Biochemist: What surface does the binder cover on this target, a DUF6705 domain-containing protein from Elizabethkingia? These are the sequences, the second being a 67-residue minibinder.

Target: MKKLIFSIAIIFFGSYINAQTISLSQVPDQTPNGSYLKDIDNTLPLFTGTWTANFEGKQVTLNISDVIASHPRQILDTHYTSDVVFMRYSVKDANGNQLASTMNKTIANTNIISTFTSPDKNSVAFDYRGEECGIGEGFIILKKIDSNHIKWEYNSTGGLIDPTQCSDYSPNIKSYIPRTLDLTFTKQ

Starting binder: SKEDFRKLVRDFYKFLSVFSFESNVKIDPKELKKLQKLLKPIFLKNPNPNVVFKTVKEYMKEIFKKR

Backbone model:
Amino acid sequence: MKKLIFSIAIIFFGSYINAQTISLSQVPDQTPNGSYLKDIDNTLPLFTGTWTANFEGKQVTLNISDVIASHPRQILDTHYTSDVVFMRYSVKDANGNQLASTMNKTIANTNIISTFTSPDKNSVAFDYRGEECGIGEGFIILKKIDSNHIKWEYNSTGGLIDPTQCSDYSPNIKSYIPRTLDLTFTKQ
Amino acid sequence: SKEDFRKLVRDFYKFLSVFSFESNVKIDPKELKKLQKLLKPIFLKNPNPNVVFKTVKEYMKEIFKKR
Repeated sequence: MKKLIFSIAIIFFGSYINAQTISLSQVPDQTPNGSYLKDIDNTLPLFTGTWTANFEGKQVTLNISDVIASHPRQILDTHYTSDVVFMRYSVKDANGNQLASTMNKTIANTNIISTFTSPDKNSVAFDYRGEECGIGEGFIILKKIDSNHIKWEYNSTGGLIDPTQCSDYSPNIKSYIPRTLDLTFTKQ
Repeated sequence: SKEDFRKLVRDFYKFLSVFSFESNVKIDPKELKKLQKLLKPIFLKNPNPNVVFKTVKEYMKEIFKKR
């Protein structure tokens, strides 16, 4: 009787551990439909706040939100929820004139939302949906260096989508975020 | 549709970022262009997400093996 009760308890504990909540660092193709990808390791808060860098004579400011729990997401055929942060930015020229800004955006209309954290718990990836007509779309990786410094990597894959087929296309549409694989931002 | 194609491209980016984490190597823009050339005819002919995902995984395993 006691051995049978113990076996039942182990089964229940195993099921409880695996019930729909998994790490935000999980590989995307192993995410069950209806899962909650939680930031169990508290990696996302490392990036919250305001960060600045200079790039090619321009001042770049990032504002990364507090963590938003259970945000609806999809990858391939899988629908899930995820802890996310979203990124807003402002880019100014050397004279302080604003070239681009998403600082007035919310998660509902921003173009940069986080996807997954790294297994080493020190990096986060973001989807960048680009500017109008998808100009500059790709992904961003942030890596924590120390309490006041993060490293920026931006990869654009704009060659897969023809922006001239967008009704709002103009040759003047630009992405002003830093197009580089190595830039350090400093916490403000 | 064009919207379905854009969603597939964004999902492709999610997998690239995960492979970048695992490799501890930045994705070379030249390698990204090669992968785009591989994927573009698949997208145009039959935009099946599972075929695209499998193709990306196999290509990234090749790159990861060299690292």

Structural biologist: It covers a face of strands and their adjoining loops. The binder's first helix lies across the target's Ile75, Phe116, Phe139 and Ile141, with the charged Asp127, Arg129 and Glu137 alongside. Its second helix reaches the target's Thr157 and Leu160, and its third the target's Asp29 and Leu76. All the complexes are computer models, so every binding outcome is a prediction, not a measurement.

Biochemist: How does the binder fare with Asp11Asn/Lys14Glu?

Structural biologist: That candidate ranks lower, so the starting design remains the current lead. The binder's Asp11 hydrogen-bonds to the backbone of the target's Leu76, and its Lys14 forms a salt bridge with the target's Asp127. Glutamate could turn that attraction into repulsion, but the candidate has no reliable placement in which to check.

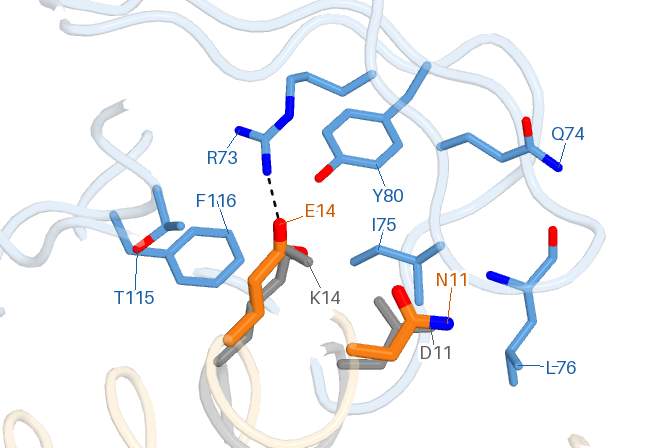
Asp11Asn/Lys14Glu near the target's Arg73, Ile75 and Leu76, with old side chains gray, new ones orange and target residues blue. In every panel, a dashed line is a polar contact in that particular model; some don't hold up in repeat predictions, and the text doesn't count them.

Biochemist: What about Leu16Lys/Val18Trp?

Structural biologist: It is expected to reduce affinity and is dropped. In the current lead, Leu16 touches the target's Phe139, while Val18 meets the target's Val27, Pro28 and Phe116. A charge beside an aromatic ring, or a bulky indole replacing valine, might disrupt that fit, though the modelled binding position is uncertain.

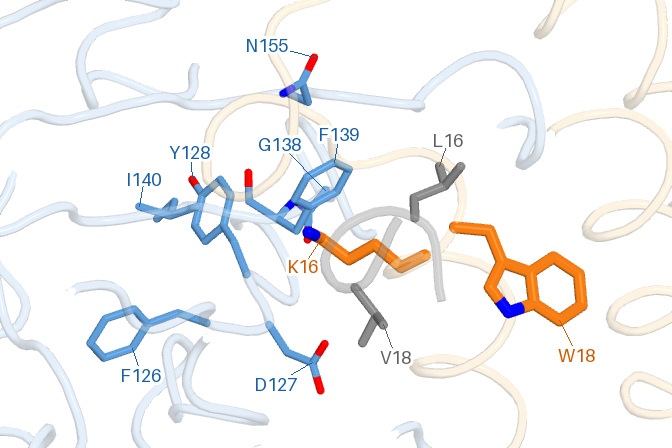
Leu16Lys/Val18Trp overlaid on the earlier design's pose, with the target's Asp127, Phe139 and Asn155.

Biochemist: And Phe21Leu/Glu22Asn?

Structural biologist: This one ranks higher and becomes the current lead. Like the phenylalanine, the binder's Leu21 rests against the target's Val124, Ala125 and Ile141, but it trades Thr117 and Pro119 for Phe116. The binder's Asn22 picks up Pro119, where glutamate only grazed the target's Val27. A smaller hydrophobic group may sit more comfortably here, although either edit could be responsible.

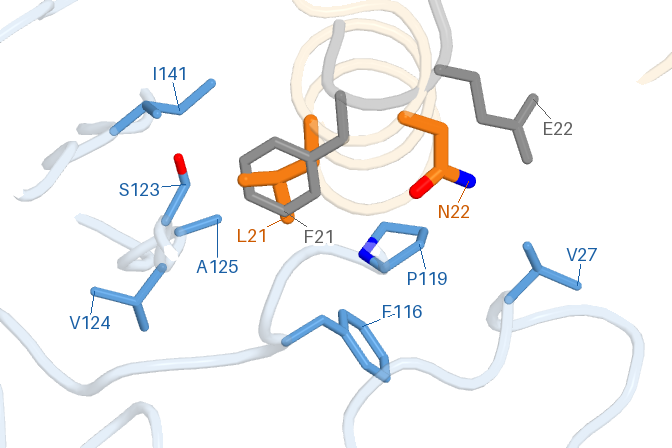
Phe21Leu/Glu22Asn beside the target's Phe116, Pro119, Val124 and Ile141.

Biochemist: What happens with Val18Arg/Leu21Arg?

Structural biologist: It ranks far lower, with no dependable binding arrangement, and is discarded. Both original side chains lie against largely nonpolar target surface around Phe116. Arginine is long and costly to strip of water, so it probably suits that surface poorly.

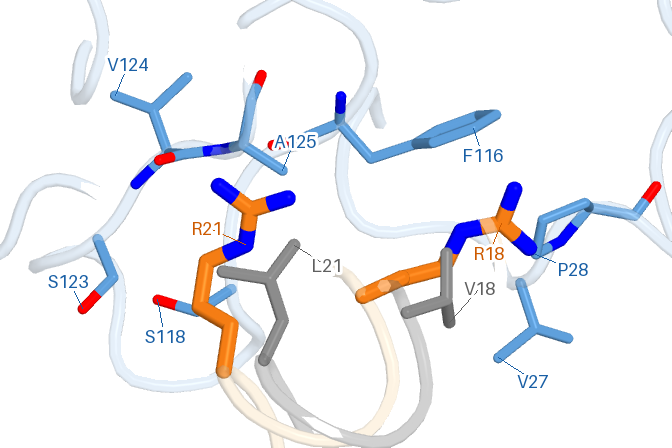
Val18Arg/Leu21Arg superimposed on the earlier design's pose, near the target's Val27, Phe116 and Val124.

Biochemist: How does Lys7Val/Leu16Phe compare?

Structural biologist: The pair is expected to hurt badly, so neither edit stays. In the current lead, Lys7 touches the target's Gln74 and hydrogen-bonds to the Leu76 backbone, a bond valine's side chain cannot make. Phenylalanine at binder position 16 might also crowd the target's Phe139. Without a trustworthy placement, the cause remains open.

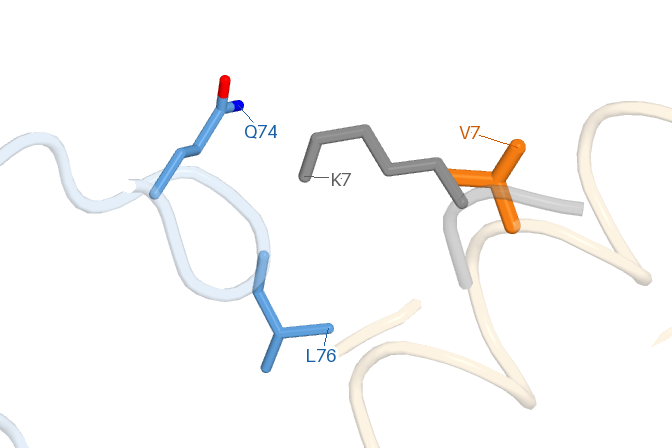
Lys7Val with the target's Gln74 and Leu76.

Biochemist: And Leu21Glu/Asn22Asp/Leu32Met?

Structural biologist: Again the candidate ranks far lower and is set aside, with no clear docking position. It puts acids where the binder meets the target's Val124, Ile141 and Pro119, and alters the leucine touching the target's Thr157. Burying charge at binder position 21 is a plausible cause, consistent with the arginine candidate, but it is not isolated.

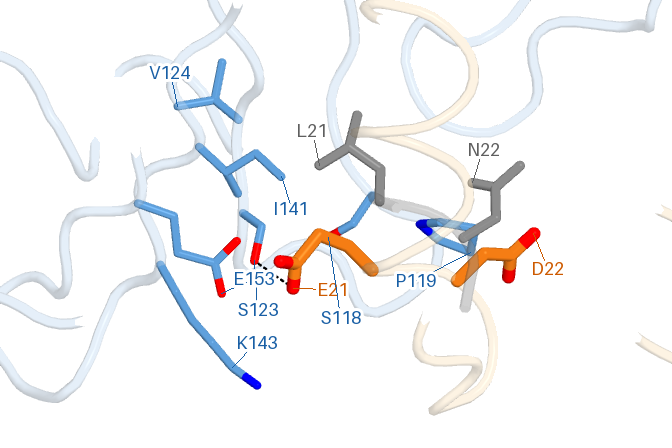
Leu21Glu/Asn22Asp near the target's Pro119, Val124, Ile141 and Glu153.

Biochemist: What does Lys26Gln do on its own?

Structural biologist: It is expected to enhance affinity, and it joins the current lead. In this binder loop, glutamine keeps lysine's contacts with the target's Glu153 and Leu181, including the hydrogen bond to the Leu181 backbone. It loses a salt bridge to the target's Asp182, so the contacts alone don't explain the gain. Perhaps a neutral hydrogen-bond donor is easier to bury here.

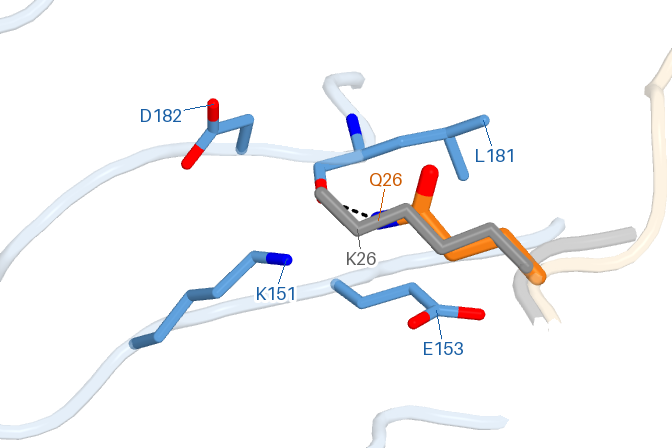
Lys26Gln among the target's Lys151, Glu153, Leu181 and Asp182.

Biochemist: How about Phe15Trp/Gln26Val?

Structural biologist: That ranks lower and is not kept. The binder's Phe15 nestles against the target's Pro28, Ile75 and Leu76, whereas tryptophan merely brushes the target's Asp29. The binder's Val26 still touches the target's Glu153 and Leu181 but loses the backbone hydrogen bond. Either loss could matter.

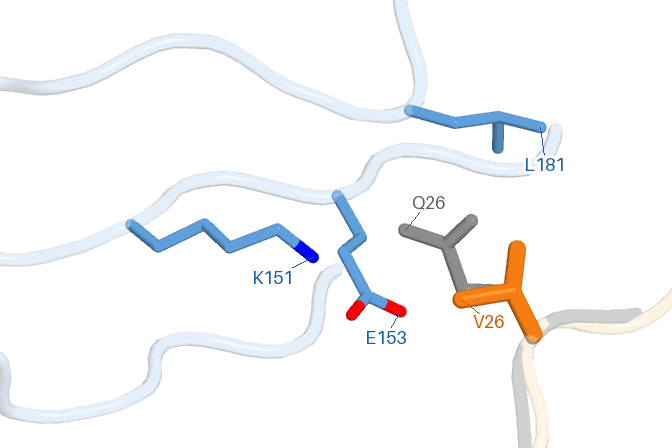
Gln26Val next to the target's Lys151, Glu153 and Leu181.

Biochemist: What is the prediction for Lys14Thr/Gln36Phe?

Structural biologist: They are expected to help, and both carry forward. The binder's Thr14 gives up the salt bridge to the target's Asp127, but also removes a positive charge near the target's Arg73 and adds contact with Phe116. The binder's Phe36 retains the target's Leu160 and adds Thr157. Its loop also gains hydrogen bonds to the target's Glu153 and Asn155. Less repulsion and closer packing may both contribute.

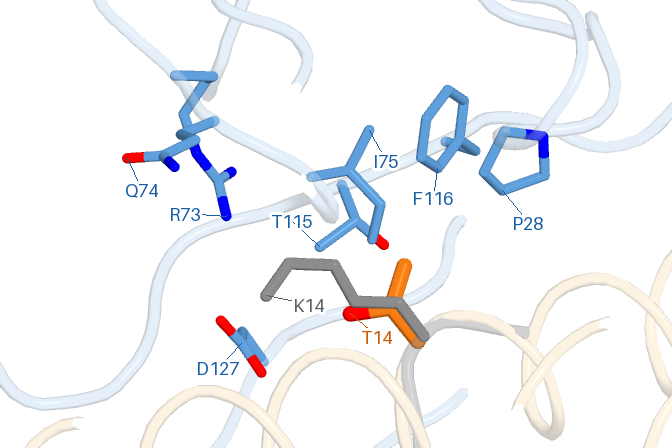
Lys14Thr amid the target's Arg73, Ile75, Phe116 and Asp127.

Biochemist: And Lys2Asn/Asp11Asn?

Structural biologist: The ranking is essentially unchanged, so the current lead stands. The binder's Asn2 loses lysine's hydrogen bond to the target's Gln165 backbone, while its Asn11 preserves the bond to the target's Leu76. Position 11 apparently needs no negative charge, which points toward Lys14Glu as the problem in the first candidate.

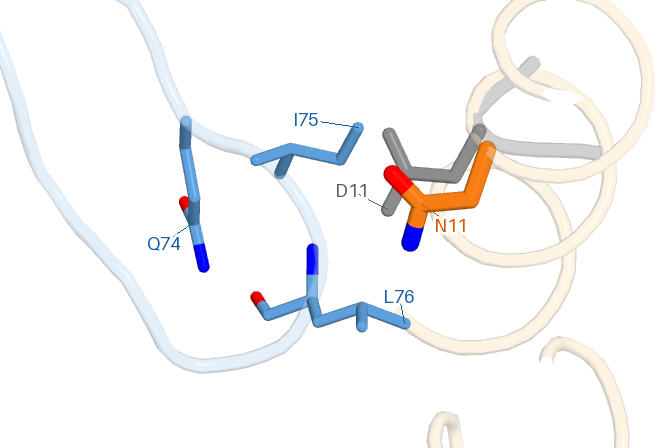
Asp11Asn alongside the target's Gln74, Ile75 and Leu76.

Biochemist: Where does Lys7Ile/Tyr13Arg/Phe53Trp land?

Structural biologist: It ranks about level, and the edits are not adopted. The binder's Tyr13 lies against the target's Phe139 and hydrogen-bonds to Glu137 and Thr157. Arginine exchanges those interactions for salt bridges to the target's Asp127 and Glu137. The binder's Trp53 adds the target's Asp29, while its Ile7 loses steady contact. Gains and losses may cancel, and Lys7 looks dispensable in this setting.

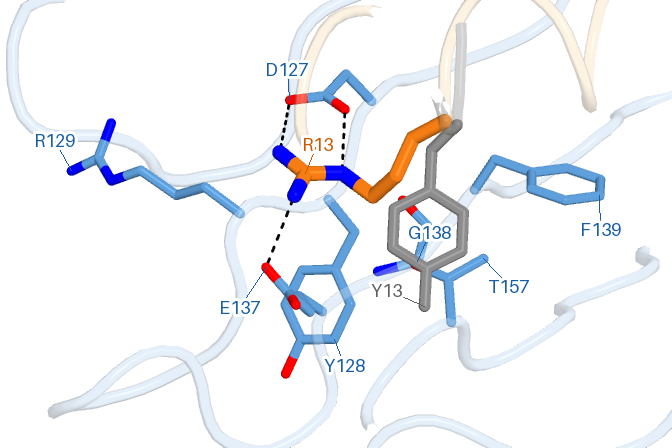
Tyr13Arg with the target's Asp127, Glu137, Phe139 and Thr157.

Biochemist: What of Asp11Trp/Gln26Phe/Lys40Phe?

Structural biologist: This is expected to reduce affinity sharply, and it is rejected. The aromatic side chains lose the hydrogen bonds from binder position 11 to the target's Leu76, from 26 to the target's Glu153 and Leu181, and from 40 to the target's Leu160. The binder also shifts. Nonpolar bulk seems a poor substitute for those bonds, many of which go to exposed backbone.

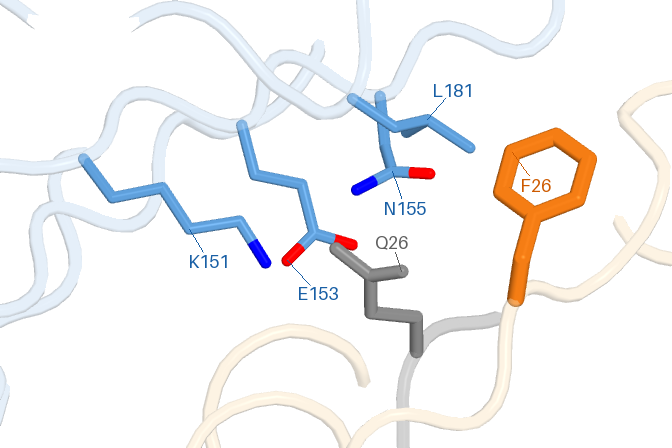
Gln26Phe near the target's Glu153, Asn155 and Leu181.

Biochemist: How does Val18Gly/Lys34Glu/Asn50Gln do?

Structural biologist: It ranks higher and takes over as the current lead. The binder's Gly18 loses valine's contact with the target's Pro28 and only skims Phe116, while position 34 has no lasting contact before or after. The longer Gln50 newly reaches the target's Leu76 and hydrogen-bonds to Asp77. The binder's Thr14 and Ser17 also gain hydrogen bonds to the target's Asp127 and Thr115, respectively. Glycine may let the helix settle closer, but the credit can't be divided.

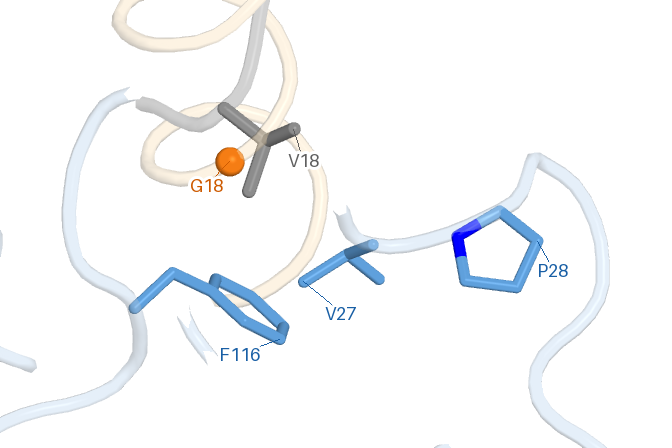
Val18Gly facing the target's Val27, Pro28 and Phe116.

Biochemist: And Lys7Asp/Phe15Ile/Val56Ile?

Structural biologist: The combination is expected to hurt, so it is left behind. The binder's Asp7 loses the hydrogen bond to the target's Leu76. Its Ile15 touches the target's Ile75 and Leu76, which Phe15 no longer steadily does, and position 56 stays out of contact. Since isoleucine at 7 loses the same bond in a level-ranking candidate, these contacts don't readily account for the drop.

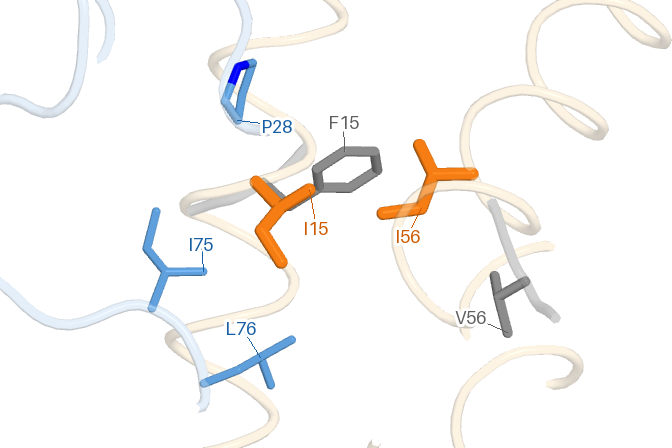
Phe15Ile/Val56Ile with the target's Pro28, Ile75 and Leu76.

Biochemist: What does Gly18Met/Lys33Ser change?

Structural biologist: It is expected to make little difference, and the current lead stays. The binder's Met18 reaches the target's Val27 and Phe116, but its Ser17 loses the hydrogen bond to the target's Thr115. Serine at 33 gives up a marginal contact with the target's Thr157. Position 18 evidently has room for a flexible nonpolar chain, with no clear benefit.

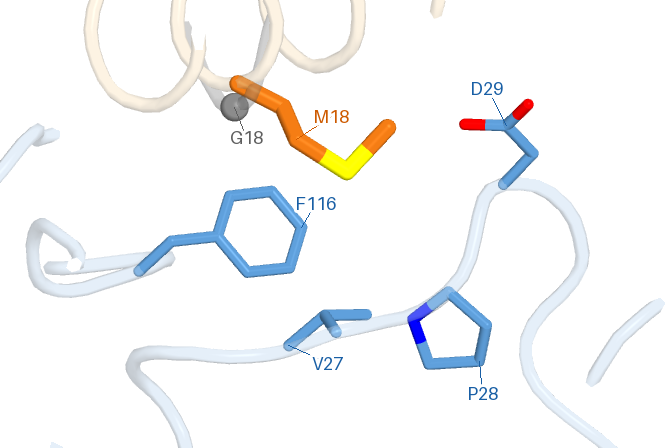
Gly18Met by the target's Val27, Pro28, Asp29 and Phe116.

Biochemist: How about Val9Glu/Phe36Met?

Structural biologist: These edits are expected to enhance affinity, and both are kept. Both binder positions lose contact with the target's Leu160, though Met36 still touches Thr157. Meanwhile, the binder's Arg6 forms a salt bridge with the target's Glu137, and its Thr14 hydrogen-bonds to the target's Arg129. The benefit may come indirectly through these polar contacts.

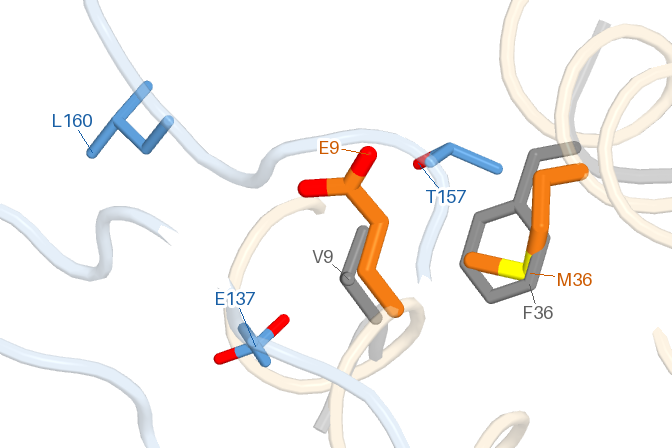
Val9Glu/Phe36Met near the target's Glu137, Thr157 and Leu160.

Biochemist: Which design comes out best overall?

Structural biologist: That last candidate, which ranks far higher than the start and has a confidently predicted interface. It carries Val9Glu/Lys14Thr/Val18Gly/Phe21Leu/Glu22Asn/Lys26Gln/Lys34Glu/Gln36Met/Asn50Gln.

Final binder: SKEDFRKLERDFYTFLSGFSLNSNVQIDPKELKELMKLLKPIFLKNPNPQVVFKTVKEYMKEIFKKR

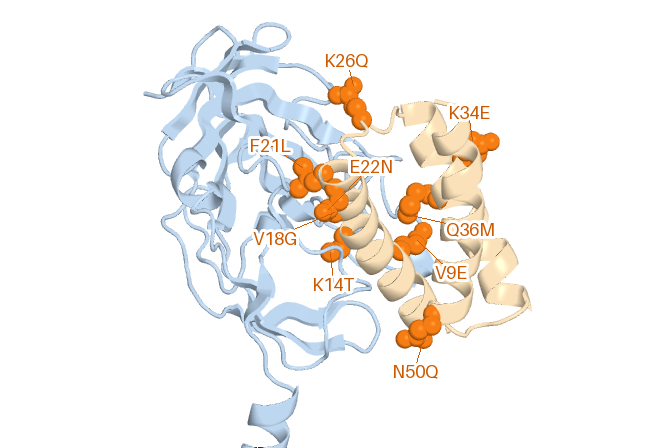
The whole final complex, with the target pale blue, the binder pale orange and side chains that differ from the start as orange spheres.

Biochemist: So what does this target want from a binder?

Structural biologist: The predictions favor a first helix that combines compact packing with well-placed hydrogen bonds. Binder position 21 suits a medium-sized hydrophobic residue against the target's Phe116, Val124 and Ile141. Position 14 suits a small polar one near the target's Asp127 and Arg129, with serine at 17 bonding to the target's Thr115. Position 11 takes aspartate or asparagine to bond with the target's Leu76 backbone. Tyrosine at 13 spans the target's Glu137, Phe139 and Thr157, although arginine appears tolerable.

Beyond that helix, the models favor glutamine at binder position 26, facing the target's Glu153 and Leu181, the only edit whose predicted benefit is isolated. The best design also has nonpolar residues at 32 and 36 against the target's Thr157, and Gln50 and Lys57 reaching the target's Asp77 and Asp29, respectively.

The predictions argue against charge at binder position 21, glutamate at 14, tryptophan or arginine at 18, replacing Leu16 with lysine or phenylalanine, and nonpolar replacements for the hydrogen-bonding residues at 11 and 26. Each of those warnings rests on combined edits, so the individual causes remain inferences.